Designing a minibinder against microsporidian ribosomal protein eS7

A valine stands out at this site: it sits on a target strand between an aspartate and an arginine, offering a partner both a backbone to pair with and a hydrophobic side chain to cover. The target is the small ribosomal subunit protein eS7 from Microsporidia, and the binder is a 76-residue miniprotein. All structures and outcomes described here are computed predictions, and none has been measured.

Target sequence: MSTQTEAEMSIAGIIRKHAKDISAPPEVFDKISIQIIICDGGEKIMVVKVPRSILHGVQMNYSNIIKAAKQQFHDYYIMFVRNFEAEGGGKTMTKRKAKEVEEVWLANACFPFLLTGTRTDVRGVDDMVVNVLLERRTSLSRAEMDAIGAALHGLLGKNYIVDVNHHTKN

Starting binder: MVIIQYEYDKFNRMYYVRVLVDSDDYPGLIIEYPYPRFQDLLDNFGWMLDDLKSKLNDETYNKARKLMLKLYDTVS

Computed backbone of the complex, before any changes:
Amino acid sequence: MSTQTEAEMSIAGIIRKHAKDISAPPEVFDKISIQIIICDGGEKIMVVKVPRSILHGVQMNYSNIIKAAKQQFHDYYIMFVRNFEAEGGGKTMTKRKAKEVEEVWLANACFPFLLTGTRTDVRGVDDMVVNVLLERRTSLSRAEMDAIGAALHGLLGKNYIVDVNHHTKN
Amino acid sequence: MVIIQYEYDKFNRMYYVRVLVDSDDYPGLIIEYPYPRFQDLLDNFGWMLDDLKSKLNDETYNKARKLMLKLYDTVS
């Protein structure tokens, strides 16, 4: 039986209402979960974890879904990522699986903007930063890119800096 | 100062390991190791350490080696 919070049920309802072309059993929407991340500056990030089977449909209807979600949760930066926990992936994780999760969540957190690459700077044994490089057409503010970095830190535990890749040839 | 950079360029599908040194002995030195596949990078990690040892003095090599091993533990 689902034990979703009110916020999780509300987001699930918004997705179902604004992405009616998603062909999935109703019980899949009970697997939507939310992680709240609070930034150092007080900004709130709502990481909506959706099952793999509906994530593409959420992305294809992103404009309508995010508009409706923002009307209800207007103080939050909202993103949609794959829910690996619903797939039976628990705390027992291989290095290969952890790499897959990171790659997928990096791409999901930056949607709708294209990730062009990453660059890890190792400056000391305890001083590592992963630069997440987005396409030149990215229209995110510094604050929004910082929110993505904070969300990724909360999800993956590494230090992320999100920035636009000004050196891409595309 | 020694910095190790690991970069994946998604459009060119290339992996890079870079050793950046800025010291009196090596002002603005960049050593770059490009790999078309991640597995090639892993398989040649020992070779990169040997190559660095051949190119850097002992002090700089020991700093670079420590950071390279941290990178390996992180990405492998």

At the start, the binder's first strand and the loop after it pair with that target strand. Binder Ile4, Tyr6, Tyr8 and Lys10 make backbone hydrogen bonds with target Val122, Thr120, Thr118 and Thr116, respectively. The binder's second helix lies over target Val122 through Val125 and reaches Met128. Each variant is made from, and compared with, the parent, meaning the best design so far.

Changing leucine 71 to glutamine in the binder's second helix gives a variant likely on par with the parent. The leucine rests against target Val122, whereas the polar glutamine only grazes Val122 and Met128. Binder Lys70 loses contact with both, while binder Tyr6 shifts its packing from target Thr120 to Val122, which may compensate. Leu71 stays.

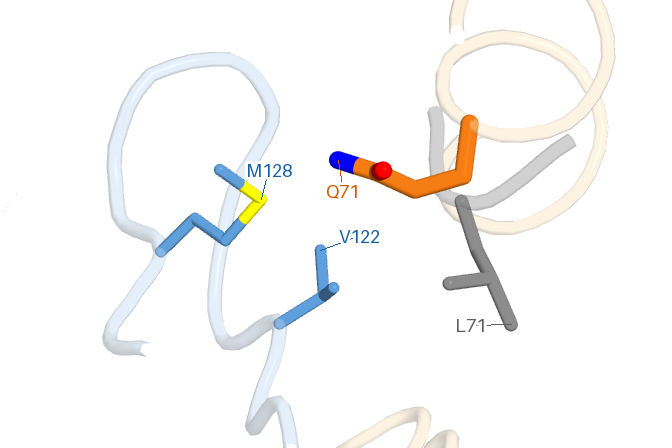
Leucine 71 to glutamine beside target Val122 and Met128, with the old side chain gray, the new one orange and target residues blue. Throughout, dashed lines are the polar contacts of just the one model drawn; the text counts only contacts that most of the models share.

The variant combining glutamate 7 to arginine, leucine 71 to phenylalanine and serine 76 to phenylalanine is predicted to be a weaker binder. Arg7 lies against target Arg119 as the glutamate does, but brings a like charge. Phe71 reaches target Thr120 and Met128 as well as Val122, and the terminal Phe76 meets target Lys95 and Ala98. Binder Tyr15 gains a hydrogen bond to target Glu103, while binder Lys70 leaves Val122 and Met128. Repulsion or crowding could outweigh the added contacts, but no single mutation can be blamed, and none is kept.

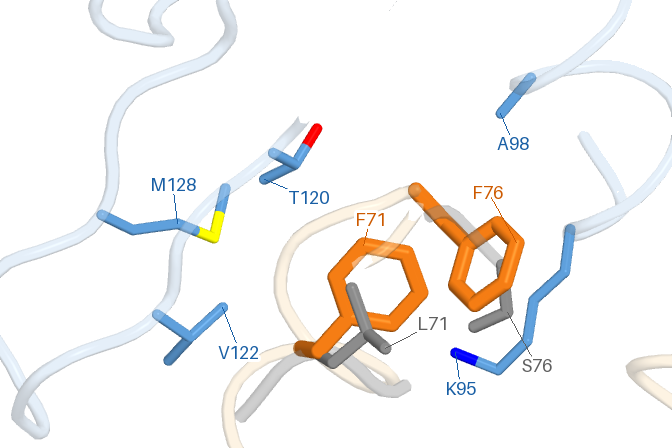
Serine 76 to phenylalanine and leucine 71 to phenylalanine near target Lys95, Ala98, Thr120, Val122 and Met128, with the old binder laid onto the new pose.

Glutamine 5 to glutamate, in the first strand, is likely a wash. Both side chains lie along target Arg119, but a hydrogen bond to target Asp121 gives way to neighboring negative charges. Attraction to the arginine may offset that cost. The parent keeps Gln5.

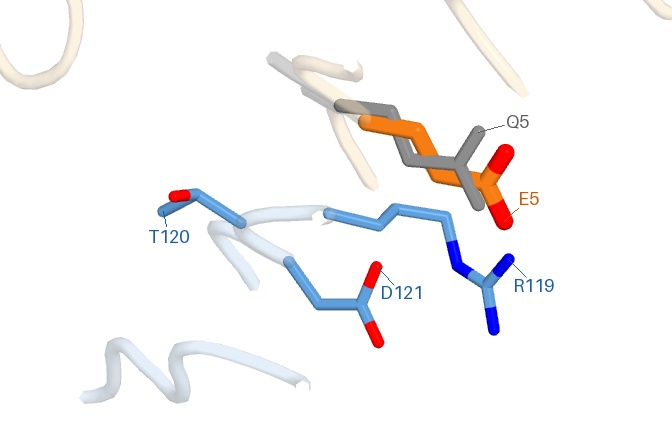
Glutamine 5 to glutamate, with target Arg119, Thr120 and Asp121.

With leucine 67 to isoleucine in place, predicted binding falls. Either residue covers target Val122, Arg123 and Gly124, but its helix neighbors Lys70 and Leu71 now lose contact with Val122. Isoleucine branches closer to the backbone, which may change how the helix sits on the valine. Leu67 is retained.

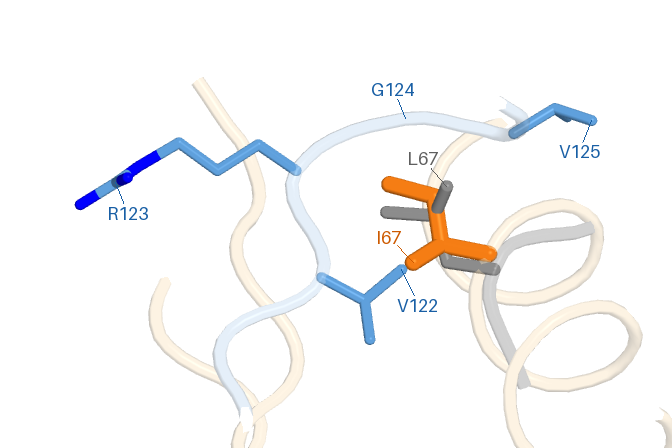
Leucine 67 to isoleucine, with target Val122 through Val125.

The predicted consequence of aspartate 9 to threonine is strengthened binding. At the end of the first strand, the aspartate just brushes target Thr116, and the threonine adds equally faint contact with target Gly117 and Asn165. Threonine generally suits strands, but these contacts explain little. This variant becomes the parent.

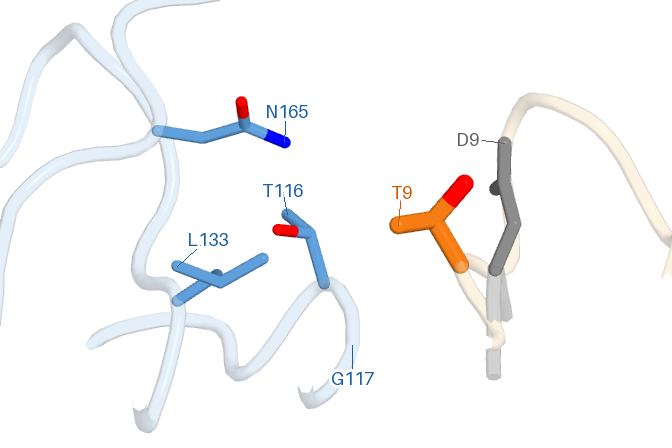
Aspartate 9 to threonine, with target Thr116, Gly117, Leu133 and Asn165.

For tyrosine 8 to aspartate, leucine 52 to valine and valine 75 to isoleucine together, the direction of modelled binding is upward. Asp8 keeps the backbone hydrogen bond with target Thr118, although it brings a like charge near target Glu103, and binder Lys10 gains contact with target Leu115. Neither Val52 in the first helix nor Ile75 in the second touches the target consistently here. This comparison cannot divide the credit, and all three mutations pass into the new parent.

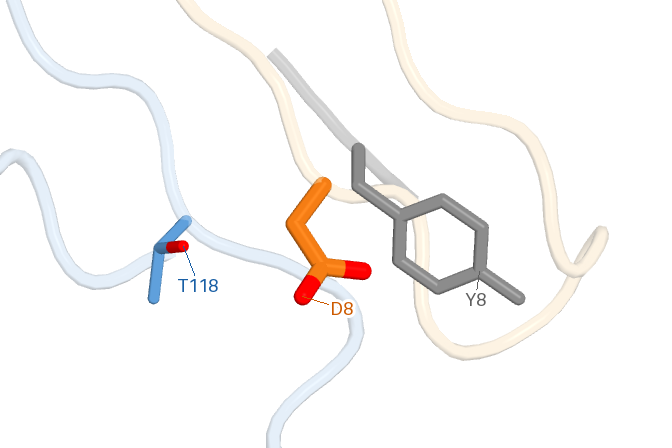
Tyrosine 8 to aspartate, with target Thr118.

Phenylalanine 38 to tryptophan, in the binder's first helix, likely leaves it on par with the parent. Either ring leans on target Lys99, so the larger one finds no new partner, and binder Lys10 loses touch with target Leu115. Phe38 stays.

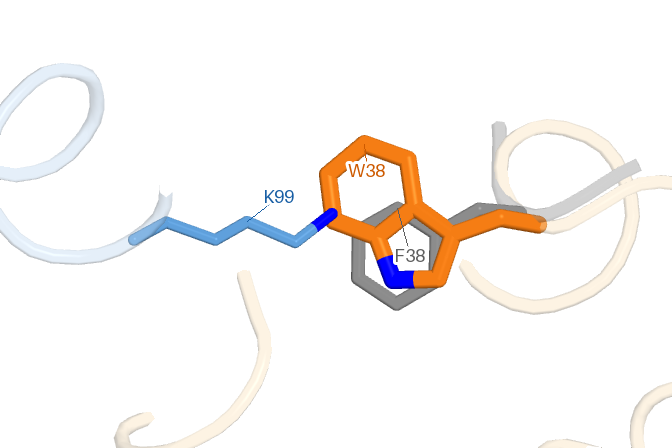
Phenylalanine 38 to tryptophan, with target Lys99.

As a variant of the parent, threonine 9 to aspartate is predicted to be a stronger binder. Faint contact with target Thr116 remains and that with Gly117 disappears, which does not account for the gain. Notice that this reverses an earlier favorable mutation. Binder positions 8, 52 and 75 have changed in between, so the preference at position 9 may depend on the surrounding sequence. Asp9 is carried forward.

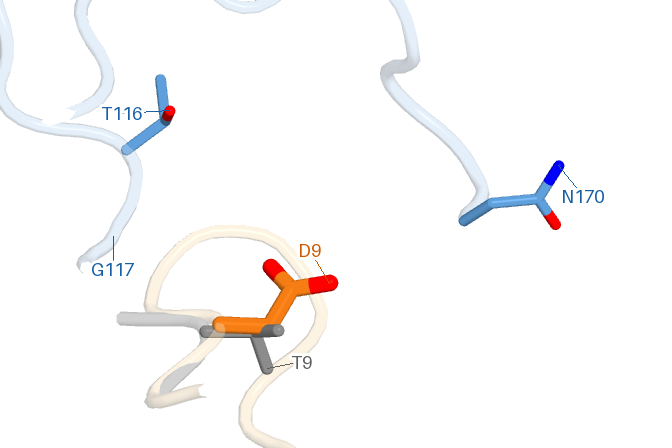
Threonine 9 to aspartate, with target Thr116, Gly117 and Asn170.

Combining lysine 10 to threonine, asparagine 12 to glutamine and threonine 74 to tryptophan is likely a setback. In this parent, Lys10 forms a salt bridge with target Glu103 and lies across target Leu115, Thr116 and Gly117. The short, neutral threonine keeps the backbone pairing and adds a hydrogen bond to the Thr116 backbone, but gives up the bridge and the packing. Loop residue 12 has no lasting target contact in either form, while Trp74 keeps target Met128 and adds Lys158. Losing the lysine is a plausible cause, though it is not tested alone. The parent is unchanged.

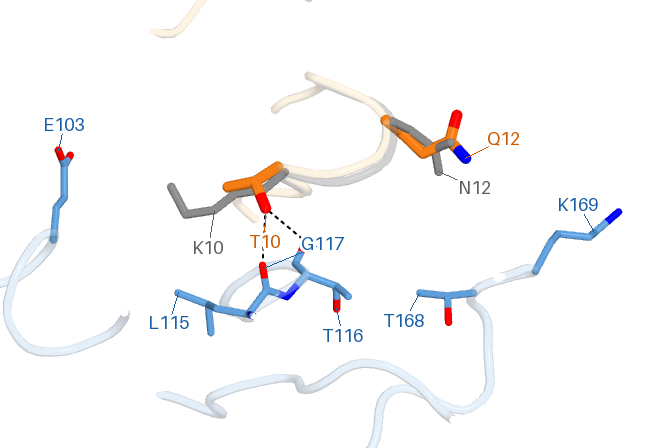
Lysine 10 to threonine and asparagine 12 to glutamine, with target Glu103, Leu115 through Gly117, Thr168 and Lys169.

With isoleucine 3 to valine in the first strand, computed binding stays level. The smaller side chain still rests on target Asp121 and Arg123, so the extra carbon appears dispensable. The parent keeps Ile3.

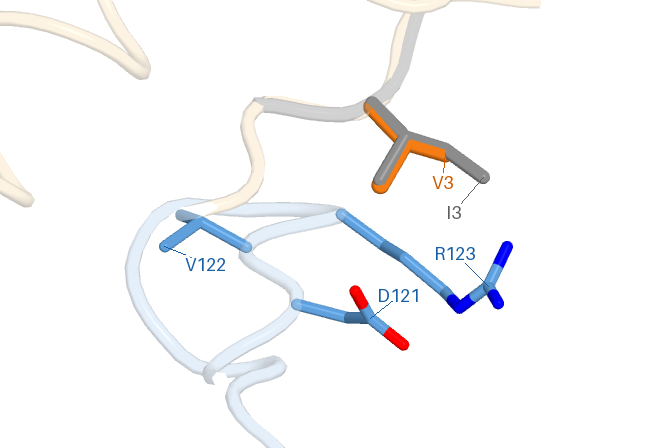
Isoleucine 3 to valine, with target Asp121, Val122 and Arg123.

The expected consequence of phenylalanine 11 to arginine is preserved binding. This loop residue keeps its backbone hydrogen bond with target Thr116, and the arginine settles against target Thr116 and Thr168. Elsewhere, binder Asp73 and Ser76 lose backbone hydrogen bonds to target Lys95 and Lys99, respectively. Gains and losses may cancel, and Phe11 stays.

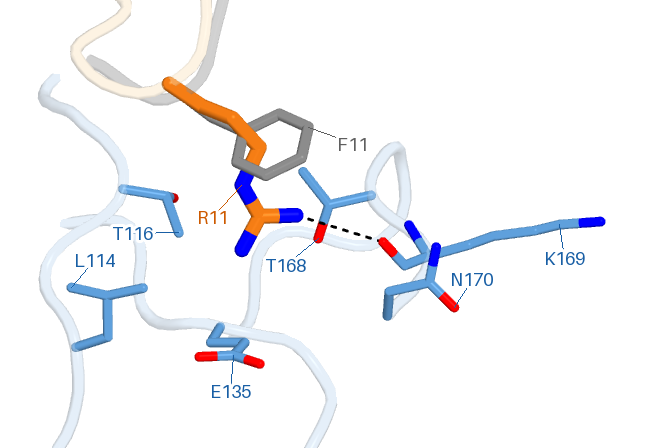
Phenylalanine 11 to arginine, with target residues including Thr116, Glu135 and Thr168.

Isoleucine 3 to methionine moves predicted binding in neither direction. The flexible methionine meets target Asp121 and Arg123 just as isoleucine and valine do, suggesting that this surface accepts several nonpolar shapes. Ile3 again remains.

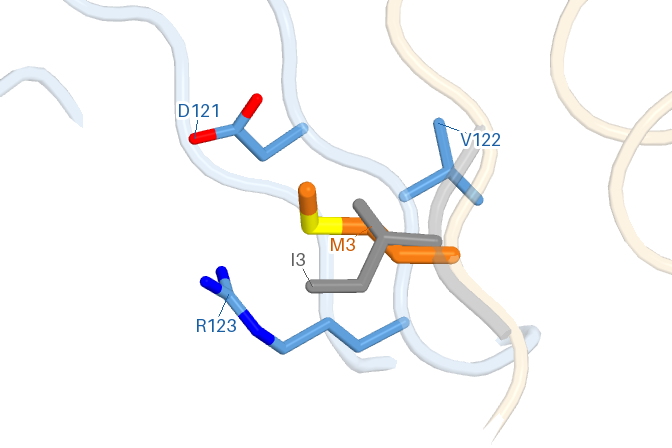
Isoleucine 3 to methionine, with target Asp121, Val122 and Arg123.

Aspartate 8 to tyrosine likely makes a poorer binder than the parent. The backbone hydrogen bond with target Thr118 survives, but binder Lys10 comes away from target Leu115, and binder Phe11 loses its backbone bond with target Thr116. This variant isolates one member of the earlier triple mutation and supports a contribution from Asp8. In both comparisons the Leu115 contact accompanies aspartate, which may therefore help position the adjacent loop. Asp8 is kept.

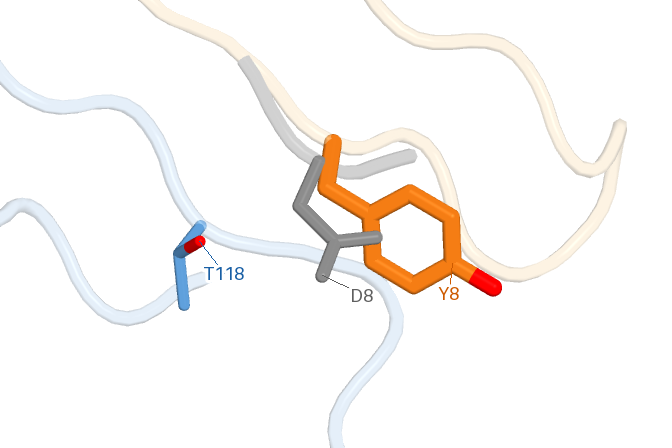
Aspartate 8 to tyrosine, with target Thr118.

The variant with valine 2 to glutamine is predicted to be an equally effective binder. At the beginning of the first strand, either residue only skims target Val122 and Arg123, probably too lightly for polarity to matter. The mutation is not adopted.

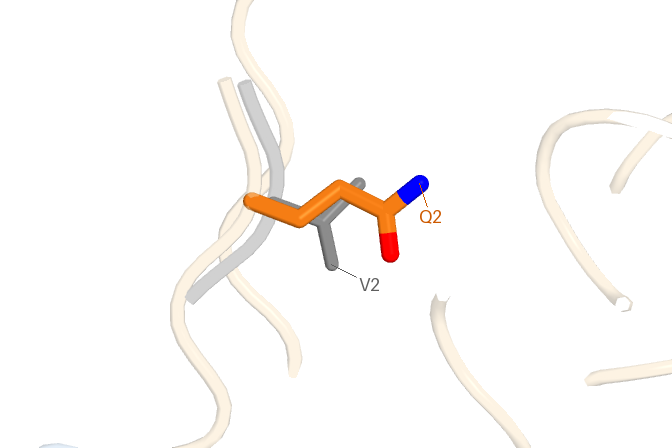
Valine 2 to glutamine, with no target residue close enough to be drawn.

Phenylalanine 11 to glutamate is likely a wash. The glutamate lies against target Thr116 but loses the backbone hydrogen bond to it. Aromatic, positive and negative side chains thus fare alike here, and the parent retains Phe11.

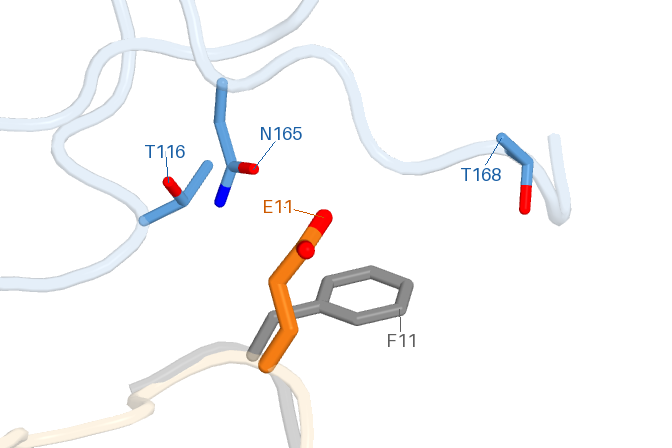
Phenylalanine 11 to glutamate, with target Thr116, Asn165 and Thr168.

With serine 76 to aspartate in place, modelled binding holds steady. The backbones of binder residues 75 and 76 lose their hydrogen bonds to target Lys99, while binder Phe38 gains contact with that lysine. The aspartate merely grazes target Lys95 and forms no salt bridge, perhaps because a chain end is mobile. Ser76 stays.

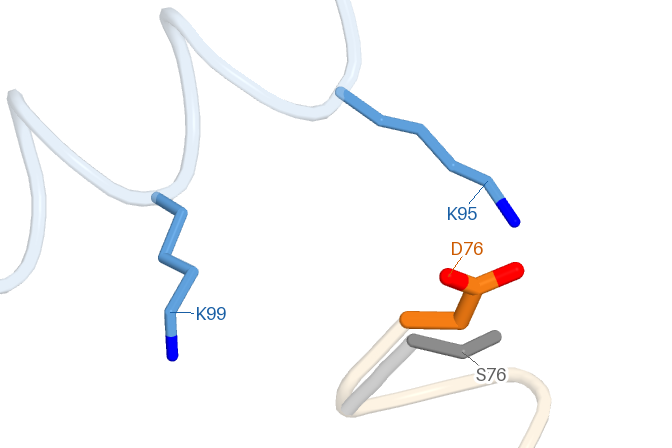
Serine 76 to aspartate, with target Lys95 and Lys99.

The predicted consequence of aspartate 9 to tyrosine is weakened binding. The ring comes near target Thr116, Gly117, Asn165, His167 and Thr168 without settling on any. Meanwhile, binder Glu7 loses its salt bridge with target Arg119, and binder Phe11 its backbone bond with Thr116. The bulky ring may disturb the strand and loop, at a cost greater than the relief of binder Arg18 no longer lying near the like-charged Arg119. Asp9 stays.

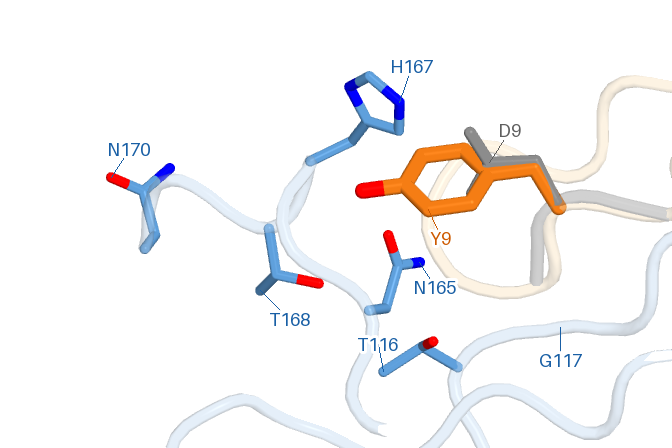
Aspartate 9 to tyrosine, with target Thr116, Gly117, Asn165, His167, Thr168 and Asn170.

The best design overall carries tyrosine 8 to aspartate, leucine 52 to valine and valine 75 to isoleucine, with position 9 back at its starting aspartate. It is predicted to bind far better than the start, and its interface is modelled with confidence.

Final binder: MVIIQYEDDKFNRMYYVRVLVDSDDYPGLIIEYPYPRFQDLLDNFGWMLDDVKSKLNDETYNKARKLMLKLYDTIS

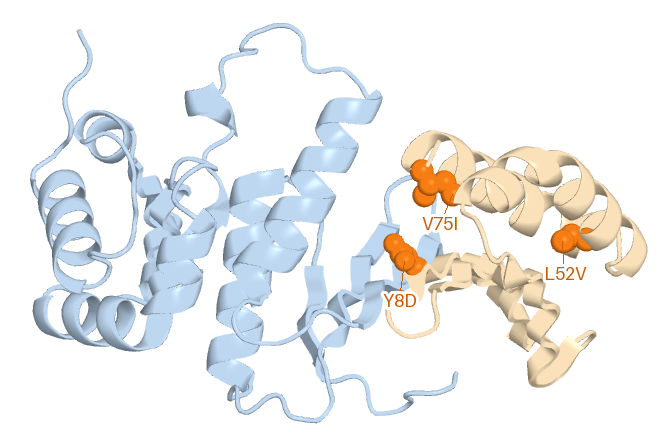
The whole final complex, with the target pale blue, the binder pale orange and the side chains that differ from the start as orange spheres.

The predictions favor a binder that pairs its backbone with target Thr116 through Val122, using positions 4, 6, 8, 10 and 11. Along that stretch, binder Tyr6 covers target Thr120, and the favored charges are complementary: glutamate at 7 for target Arg119, and lysine at 10 for target Glu103. Both charge preferences rest on contacts and on variants with several mutations. Aspartate is favored over tyrosine at both 8 and 9, while the choice between aspartate and threonine at 9 appears to depend on context.

On the second helix, the predictions favor leucine at 67 over target Val122 through Gly124. Binder Lys66, Lys70, Leu71 and Thr74 complete the cover of target Val122, Val125 and Met128, although glutamine is tolerated at 71. Binder positions 2, 3, 5, 11, 38 and 76 accept the single mutations tried without predicted gain. The changes to avoid are isoleucine at 67, tyrosine at 8 or 9 and, less certainly, a positive charge at 7 or loss of the lysine at 10. Larger aromatic side chains often touch more of this target, yet no variant that introduces one is predicted to bind better.